A binder for a helical protein surface faces a two-part chemical problem. It must cover nonpolar side chains closely enough to exclude water, and it must compensate the polar and charged groups that it buries along the way. Here the surface belonged to a globin domain-containing protein from Lophotrochozoa, and the binder was a 120-residue nanobody. All structures and outcomes were computed rather than measured, so every statement about binding is a prediction from a modeled interface.

Target sequence: MHERAIGYGGMADDHLPDPAPPAPTDPRLPLNARQVFKLKKSWKGIKRNMASTGVEMFVRMFRGSDDTRALFDKFRTITSEDDLRMNETLENHGSKVLEVIDDIIANFENYDDVIHTLTVTGKMHKNFRGFTPSMFWRIEDPFIRAVMLTLGDRYSDNMDVIYRILIKFILGNLEKALVAELSANST

Starting nanobody sequence: QVQLQESGGGLVQAGGSLRLSCAASGSDYIPLFMGWYRQAPGKQRELLASIGRSGRTKYADSVKDRFTISRDNAKNTVYLQINSLKPEDTAVYYCNSEGFSFGVEGEQYWGQGTQVTVSS

Computed backbone of the complex, before any changes:
Amino acid sequence: MHERAIGYGGMADDHLPDPAPPAPTDPRLPLNARQVFKLKKSWKGIKRNMASTGVEMFVRMFRGSDDTRALFDKFRTITSEDDLRMNETLENHGSKVLEVIDDIIANFENYDDVIHTLTVTGKMHKNFRGFTPSMFWRIEDPFIRAVMLTLGDRYSDNMDVIYRILIKFILGNLEKALVAELSANST
Amino acid sequence: QVQLQESGGGLVQAGGSLRLSCAASGSDYIPLFMGWYRQAPGKQRELLASIGRSGRTKYADSVKDRFTISRDNAKNTVYLQINSLKPEDTAVYYCNSEGFSFGVEGEQYWGQGTQVTVSS
Repeated sequence: MHERAIGYGGMADDHLPDPAPPAPTDPRLPLNARQVFKLKKSWKGIKRNMASTGVEMFVRMFRGSDDTRALFDKFRTITSEDDLRMNETLENHGSKVLEVIDDIIANFENYDDVIHTLTVTGKMHKNFRGFTPSMFWRIEDPFIRAVMLTLGDRYSDNMDVIYRILIKFILGNLEKALVAELSANST
Repeated sequence: QVQLQESGGGLVQAGGSLRLSCAASGSDYIPLFMGWYRQAPGKQRELLASIGRSGRTKYADSVKDRFTISRDNAKNTVYLQINSLKPEDTAVYYCNSEGFSFGVEGEQYWGQGTQVTVSS
């Protein structure tokens, strides 16, 4: 190293110093700045494939679970996976679910905005007949599987950790918001 | 108490252009999808275009070469640029907004409509 008579750290090859650590994020967030950066980069693959990823997610959530599918008026009578995959209403609905997640990811650094979005979204489920707050969690594994399939080889063990933290944070806050809403209105 | 306020309609010559705007307001409301419909006299209301918060768009085939939907999420406002207008585009144009509920078809909100009249 001393033989490189250039005194400033501007060495000529790929000698640029490692980038500085990302700025601190809000400590209430479940992901650090590096994880958020990797999440946003990885999520671009989902954004390009929202319709197909959303369909996969809902098909998996309904698989072998007639009572889950029965909660959805528009899908209650569709029992064939092939028919579900070709259903335009399911495709649109799956895309809408992923658009909420996309909004959360896009604004993830702003904890207050994220919590506001999740609170509003969770509260809107108060009129979902037969739905209980714990049922939010039925989409957890379907989401992970759908993301894994869409990203393929780009879905590393590190991305699995990040996506599982993300979805648990989202579903937990949706559940909390709906519990609070139902408790406030129970009289 | 979601309110949609449309603007930008009016009378325009054939071949002309208009830009429609629709702002959504209301406490505890996040417009997930916003869109434009139109209804000509004696016809059913038809979807023209929709746009999600990510900017993902969908167009009716009849208008996709002439109409452009866009949105400003900070203002909760959706726009429809309508170009190369024809007399058959004469209709009341309605803004639509849909919030998200995970398992319920989202509650839909509608503006009062804005008249677009295309003269020859």

Residues are numbered sequentially along each chain, without an antibody numbering scheme. In each round a script made substitutions in the running best, initially the starting nanobody, and the variant was compared with it. Substitutions always refer to the binder.

## Round 1: D28H, F102N, G103M

In the binder's third loop, CDR3, Phe102 packed against target Val97, Phe136 and Ile139, and its backbone formed hydrogen bonds with target His93 and His125. The neighboring Gly103 and the CDR1 residue Asp28 made only glancing contact. When D28H, F102N and G103M were modeled, the complex was greatly destabilized, and the variant was discarded.

No reliable binding geometry emerged. A small polar amide is a poor substitute for a phenyl ring among nonpolar side chains, which made F102N a plausible cause, although it was not tested alone.

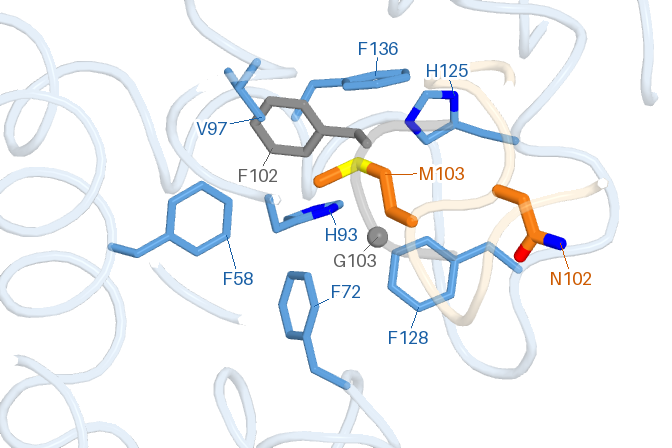
F102N and G103M laid onto the earlier pose near target His93, Val97, His125 and Phe136, with old side chains gray, new ones orange and target residues blue. Here and below, any dashes link polar atoms that lie close in one sampled model; only those that persist from model to model count as bonds in the text.

## Round 2: D28G, F33Y

Both positions lay in CDR1, where Asp28 skimmed target His116, Val120 and Lys123, and Phe33 rested against target Lys96 and Glu99. Introducing D28G and F33Y gave a decline in predicted binding, so the starting design remained the running best.

The model could not place this variant with confidence, leaving no contacts to show whether the added hydroxyl or the more flexible glycine was responsible.

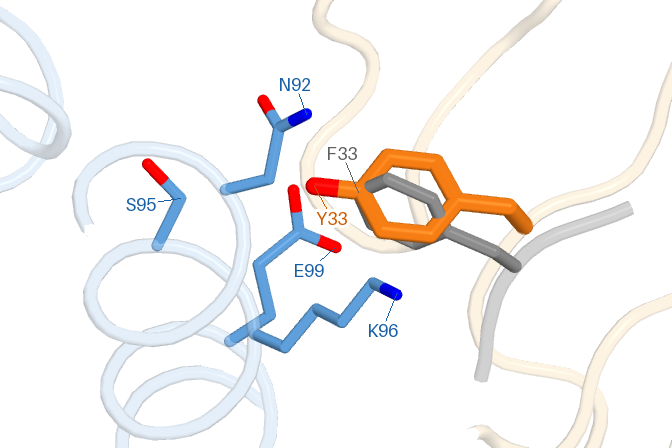
F33Y beside target Asn92, Ser95, Lys96 and Glu99.

## Round 3: R53K, S101L, F102N

Binder Arg53, in CDR2, formed a salt bridge with target Asp103. In CDR3, Ser101 lightly touched target His93 and His125, and Phe102 held its nonpolar site. For predicted binding, the combination of R53K, S101L and F102N was severely detrimental, and it was dropped.

Again the placement was uncertain. Lysine conserved the positive charge at position 53, so the more drastic changes in CDR3 were the likelier explanation.

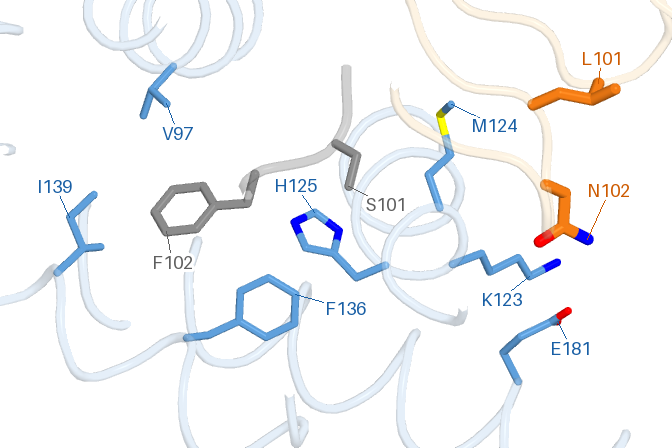
F102N and S101L laid onto the earlier pose near target Val97, Met124, His125, Phe136 and Ile139.

## Round 4: F33N, F102N

These substitutions replaced two binder rings with amides: Phe33, which lay against target Lys96 and Glu99, and Phe102, which lay against target Val97, Phe136 and Ile139. The pair was expected to weaken the complex greatly and was not retained.

No dependable pose was found. All three variants containing Asn102 had now suffered large losses with different accompanying changes, strengthening the inference that this position needed a large, mostly nonpolar side chain.

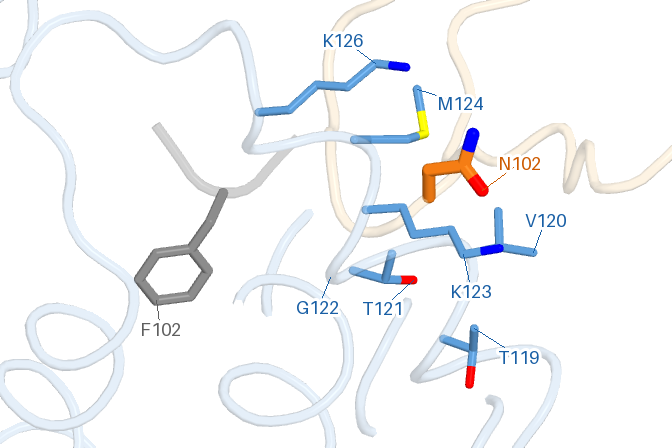
F102N laid onto the earlier pose, with target Val120, Thr121, Lys123 and Met124 among the residues drawn.

## Round 5: D28I, R53N, F100M

Binder Asp28 sat at the fringe of the interface, Arg53 paired with target Asp103, and Phe100 in CDR3 covered target Lys96, Val97, Val100 and Thr121. When D28I, R53N and F100M were modeled, the complex was destabilized, and the running best stood.

The variant's position on the target was unresolved. Asparagine cannot form a salt bridge and methionine lacks the flat face of a ring, so either change might have contributed.

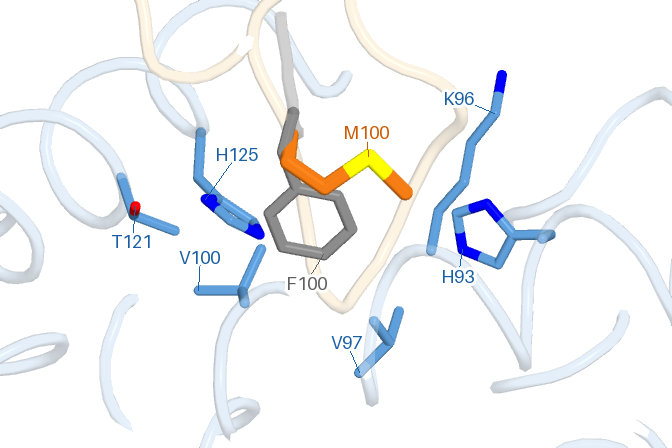
F100M near target Lys96, Val97, Val100 and Thr121.

## Round 6: L32P, F100L

Binder Leu32, in CDR1, packed against target Glu99 and Val100, adjoining the patch covered by binder Phe100. Introducing L32P and F100L lowered predicted binding, and neither was kept.

Pro32 only grazed target Val100, while Leu100 retained target Val97 and Val100 but lost Lys96 and Thr121. Binder Ile30 also left target Thr117 and Val120. New contacts, including a salt bridge from binder Arg56 to target Asp102, apparently did not repay the lost packing.

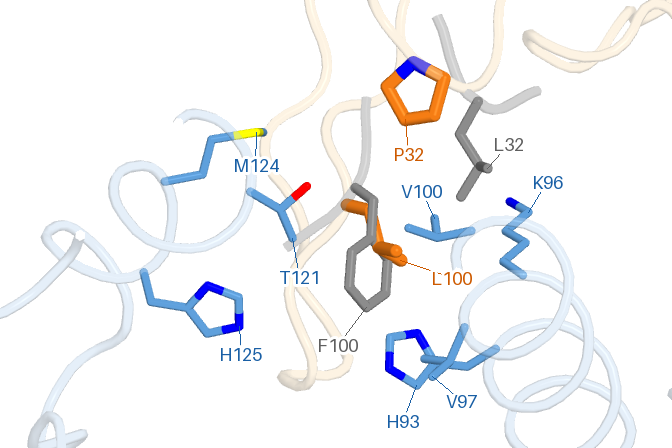
F100L and L32P around target Lys96, Val97, Val100 and Thr121.

## Round 7: G99P, G103L

Two CDR3 glycines offered the target little surface: Gly99 brushed target Met124, and Gly103 brushed target Phe72, His93, His125 and Phe128. For predicted binding, G99P with G103L was beneficial, and this variant became the running best.

Pro99 packed against target Met124. Leu103 reached target Met61, Phe131, Phe136 and Ile139, and its backbone formed hydrogen bonds with target His93 and His125. The gain probably reflected greater nonpolar burial, perhaps helped by a stiffer loop, but the two substitutions could not be credited separately.

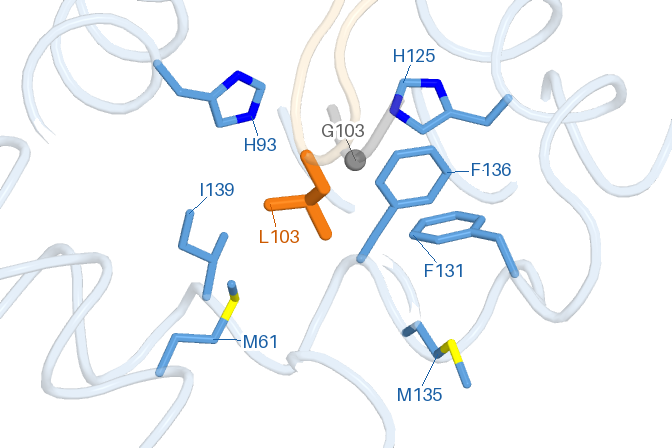
G103L among target Met61, His93, His125, Phe131, Phe136 and Ile139.

## Round 8: S54A, V104P

In the running best, Ser54 of CDR2 made slight contact with target Asp102, and Val104 of CDR3 packed against target Phe72, His125 and Phe128. Together, S54A and V104P were expected to leave the complex essentially unchanged, and they were not adopted.

Ala54 had no persistent partner, and Pro104 lay against target Phe128 and Phe131. One small nonpolar side chain seemed to have replaced another on an aromatic surface with little net effect.

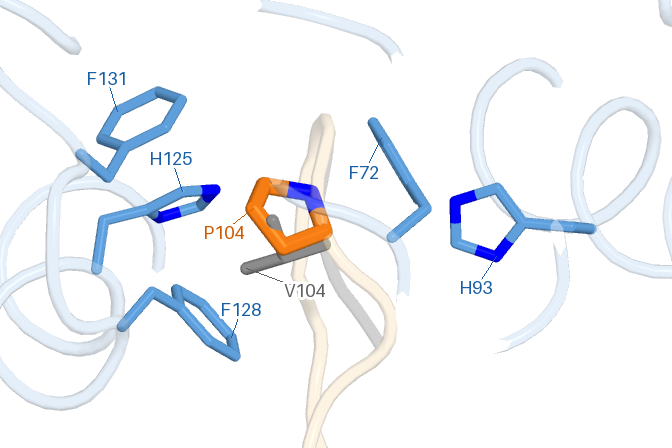
V104P near target Phe72, His125, Phe128 and Phe131.

## Round 9: L32F, R56Y, V104P

Binder Leu32 touched target Glu99, and Val104 retained its aromatic neighbors. Arg56, in CDR2, formed salt bridges with target Glu99 and Asp102 but lay near the like charge of target Lys47. When L32F, R56Y and V104P were modeled, the complex was stabilized, and all three entered the running best.

The binder shifted on the target. Phe32 packed against target Val100 and Asp103, Tyr56 against target Glu99, and Pro104 against target Phe72, Lys74, Phe75 and His93. Broader packing and relief of charge repulsion may have outweighed the lost salt bridges, although the shift obscured individual contributions.

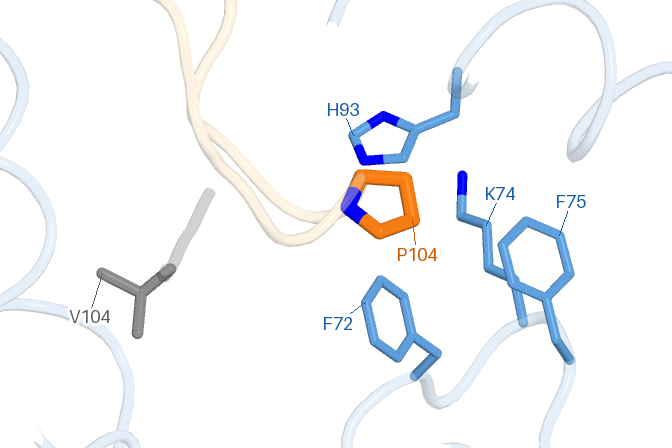
V104P near target Phe72, Lys74, Phe75 and His93, with the old binder laid onto the new pose.

## Round 10: K58H, E98A, P104F

Binder Lys58, in CDR2, lay loosely by target Asn92, Ser95 and Glu99. In CDR3, Glu98 formed a salt bridge with target Lys96, and Pro104 occupied its new site by target Phe75. Introducing K58H, E98A and P104F caused a steep decline in predicted binding, and the variant was rejected.

Neither His58 nor Ala98 held a steady contact. Phe104 found target Leu71, Phe72, His125, Phe128 and Phe131, but binder Phe102 lost target Met61 and Phe72. The missing salt bridge, a rearranged loop, or both could have accounted for the decline.

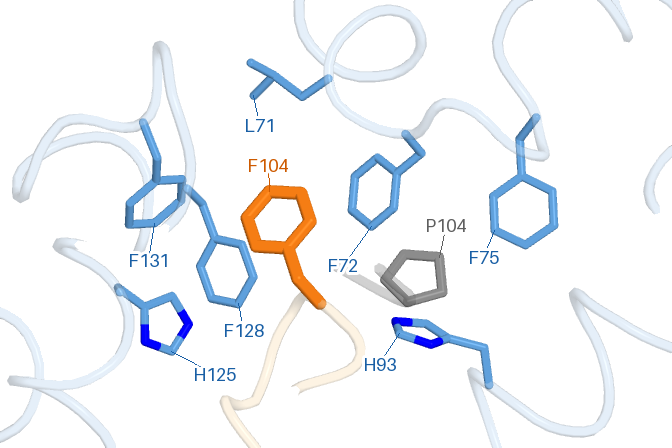
P104F among target Leu71, Phe72, His125, Phe128 and Phe131.

## Round 11: I30P, F32L

In CDR1, Ile30 covered target Thr117 and Val120, and Phe32 covered target Val100 and Asp103. For predicted binding, I30P with F32L was strongly detrimental, so the running best was unchanged.

Pro30 made no lasting contact, and Leu32 merely skimmed target Val100, Asp103 and Thr117. Leucine had served at position 32 in earlier designs, which suggested that proline at position 30, by removing packing or bending the loop, added to the cost.

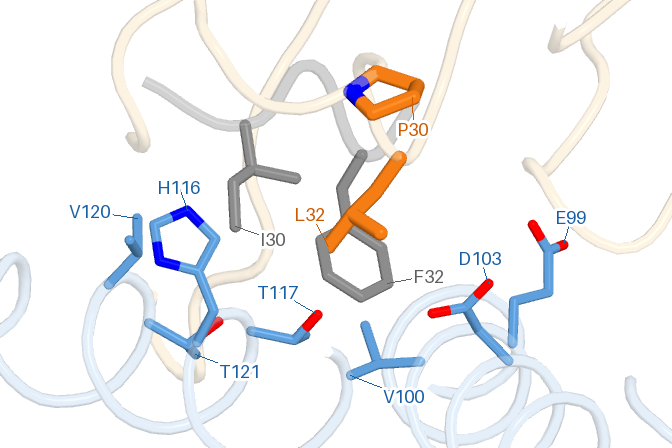
F32L and I30P near target Val100, Asp103, Thr117 and Val120.

## Round 12: R53Y, E98R

These substitutions altered two salt bridges, binder Arg53 to target Asp103 and binder Glu98 to target Lys96. R53Y with E98R was expected to weaken the complex substantially and was set aside.

Tyr53 made only faint contact with target Asp103, His116 and Thr117, while Arg98 placed a positive charge against target Lys96. Losing one attraction and turning the other into repulsion offered a straightforward explanation.

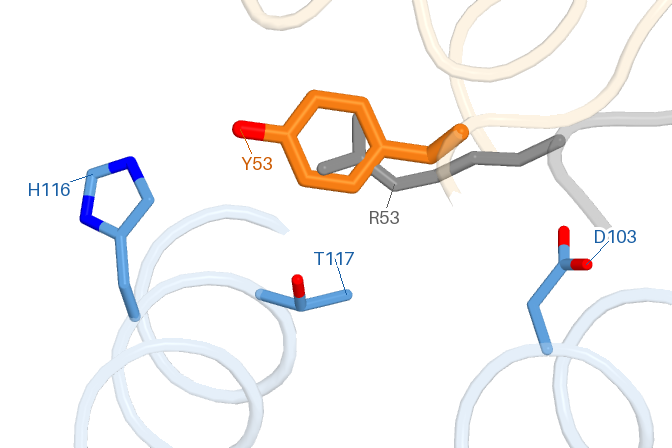
R53Y near target Asp103, His116 and Thr117.

## Round 13: S54P, F102Y

Binder Ser54 now formed a hydrogen bond with target Asp102. Binder Phe102 sat among target Met61, Phe72, His125, Phe131 and Ile139. When S54P and F102Y were modeled, the complex was stabilized, and the variant became the running best.

Tyr102 kept the backbone hydrogen bonds to target His93 and His125 and packed against target Phe72, His125, Phe131, Phe136 and Ile139. It also bonded to the target backbone at Met135, Phe136 and Ile139, presumably through its hydroxyl. Pro54 packed against target Glu99 and Asp103, while binder Tyr56 took over the hydrogen bond to target Asp102. Either substitution may have helped, since a buried hydroxyl can be favorable when it finds a partner and proline restrains a loop.

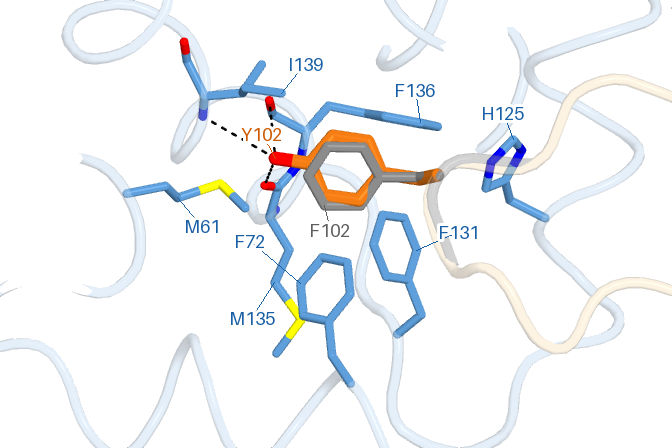
F102Y among target Phe72, His125, Phe131, Met135, Phe136 and Ile139.

## Round 14: F32V, R53K

Binder Phe32 spanned target Val100, Asp103 and Thr117, and Arg53 still paired with target Asp103. Introducing F32V and R53K reduced predicted binding, and neither was carried forward.

Lys53 preserved the salt bridge, whereas Val32 scarcely reached target Val100. The shorter side chain at position 32 was therefore the likelier cause.

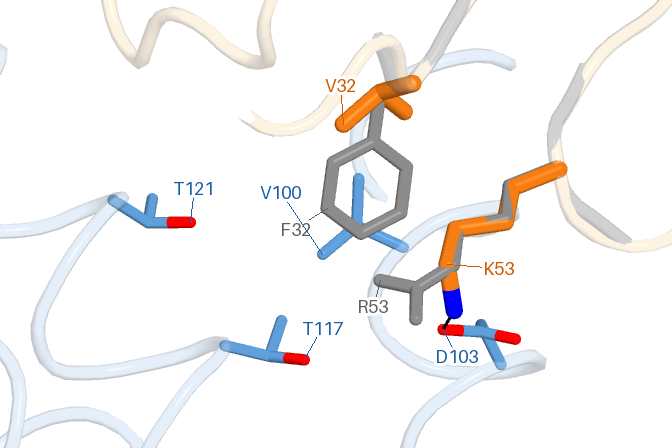
F32V and R53K near target Val100, Asp103 and Thr117.

## Round 15: F32V, Y102E

Here the change to binder Phe32, over target Val100, was combined with replacement of Tyr102, the ring lodged among target Phe72, Phe131, Phe136 and Ile139. For predicted binding, F32V with Y102E was highly detrimental, and the running best stood.

Val32 again fell short. Glu102 retained the backbone hydrogen bonds to target His93 and His125 but packed only against target Phe131. The loss exceeded that of round 14, consistent with a heavy cost for exchanging the ring for a carboxylate in nonpolar surroundings.

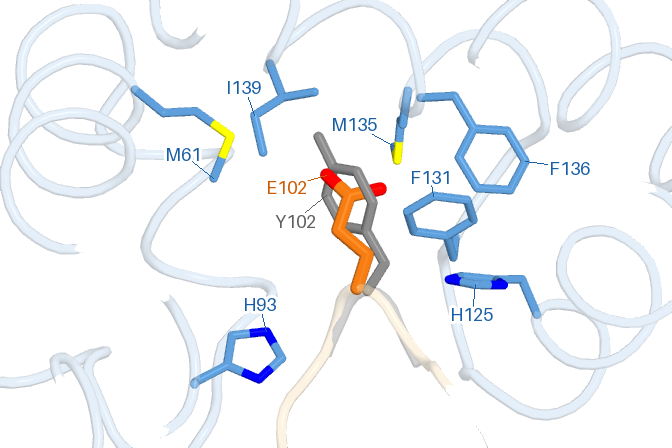
Y102E near target His93, His125, Phe131, Phe136 and Ile139.

## Round 16: P54S, P99G, Y102F

Three binder positions returned to their starting residues: Pro54, against target Glu99 and Asp103; Pro99, against target Met124; and Tyr102, bonded to the target backbone. The reversions were expected to weaken the complex and were not kept.

Ser54 regained its hydrogen bond to target Asp102, but binder Tyr56 lost its own. Gly99 had no steady contact, and Phe102 packed only against target Ile139, without the bonds to the target backbone. This supported the value of the three residues as a group.

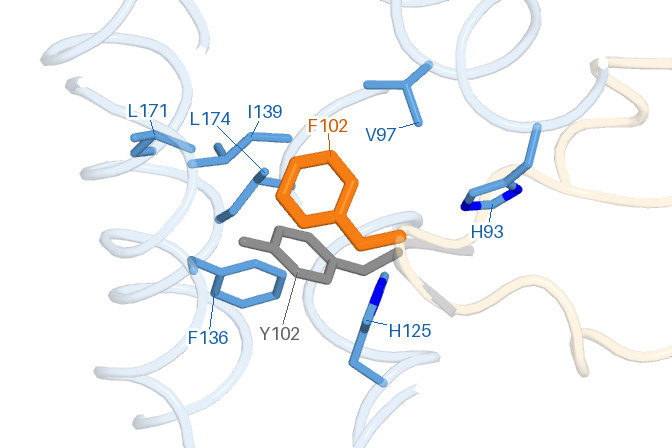
Y102F near target His93, His125, Phe136 and Ile139.

## What the target wants from a binder

The best design overall came from round 13 and carried L32F, S54P, R56Y, G99P, F102Y, G103L and V104P. Its predicted binding was far better than that of the starting nanobody, and its interface was modeled with confidence.

Final nanobody sequence: QVQLQESGGGLVQAGGSLRLSCAASGSDYIPFFMGWYRQAPGKQRELLASIGRPGYTKYADSVKDRFTISRDNAKNTVYLQINSLKPEDTAVYYCNSEPFSYLPEGEQYWGQGTQVTVSS

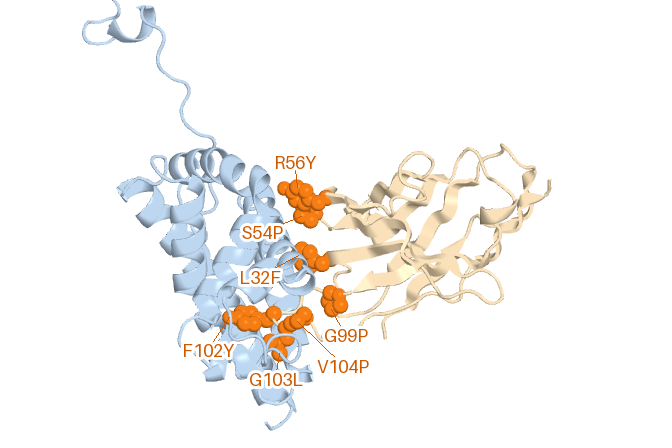
The whole final complex, with the target pale blue, the binder pale orange and the side chains that differ from the start as orange spheres.

The predictions favored an aromatic anchor at binder position 102, with tyrosine in the best design, filling the site around target Phe131, Phe136 and Ile139 while its backbone bonded to target His93 and His125. Nonpolar CDR3 residues surrounded it: Pro99 on target Met124, Phe100 on target Val97, Val100 and Thr121, Leu103 finally on target Leu71, Phe72 and Phe128, and Pro104 by target Phe72 and Phe75.

CDR1 was best served by Ile30 over target Thr117 and Val120, and by rings at positions 32 and 33 over the helix bearing target Lys96, Glu99 and Val100. The favored polar contacts were a positive residue at binder position 53 for target Asp103, a negative one at position 98 for target Lys96, and Tyr56, near Pro54, bonding to target Asp102.

The models argued against small polar or charged residues at binder position 102, smaller side chains at 32 and 100, proline at 30, and loss of the charges at 53 and 98. Because every round combined substitutions, these preferences remained inferences, best supported where the same pattern recurred.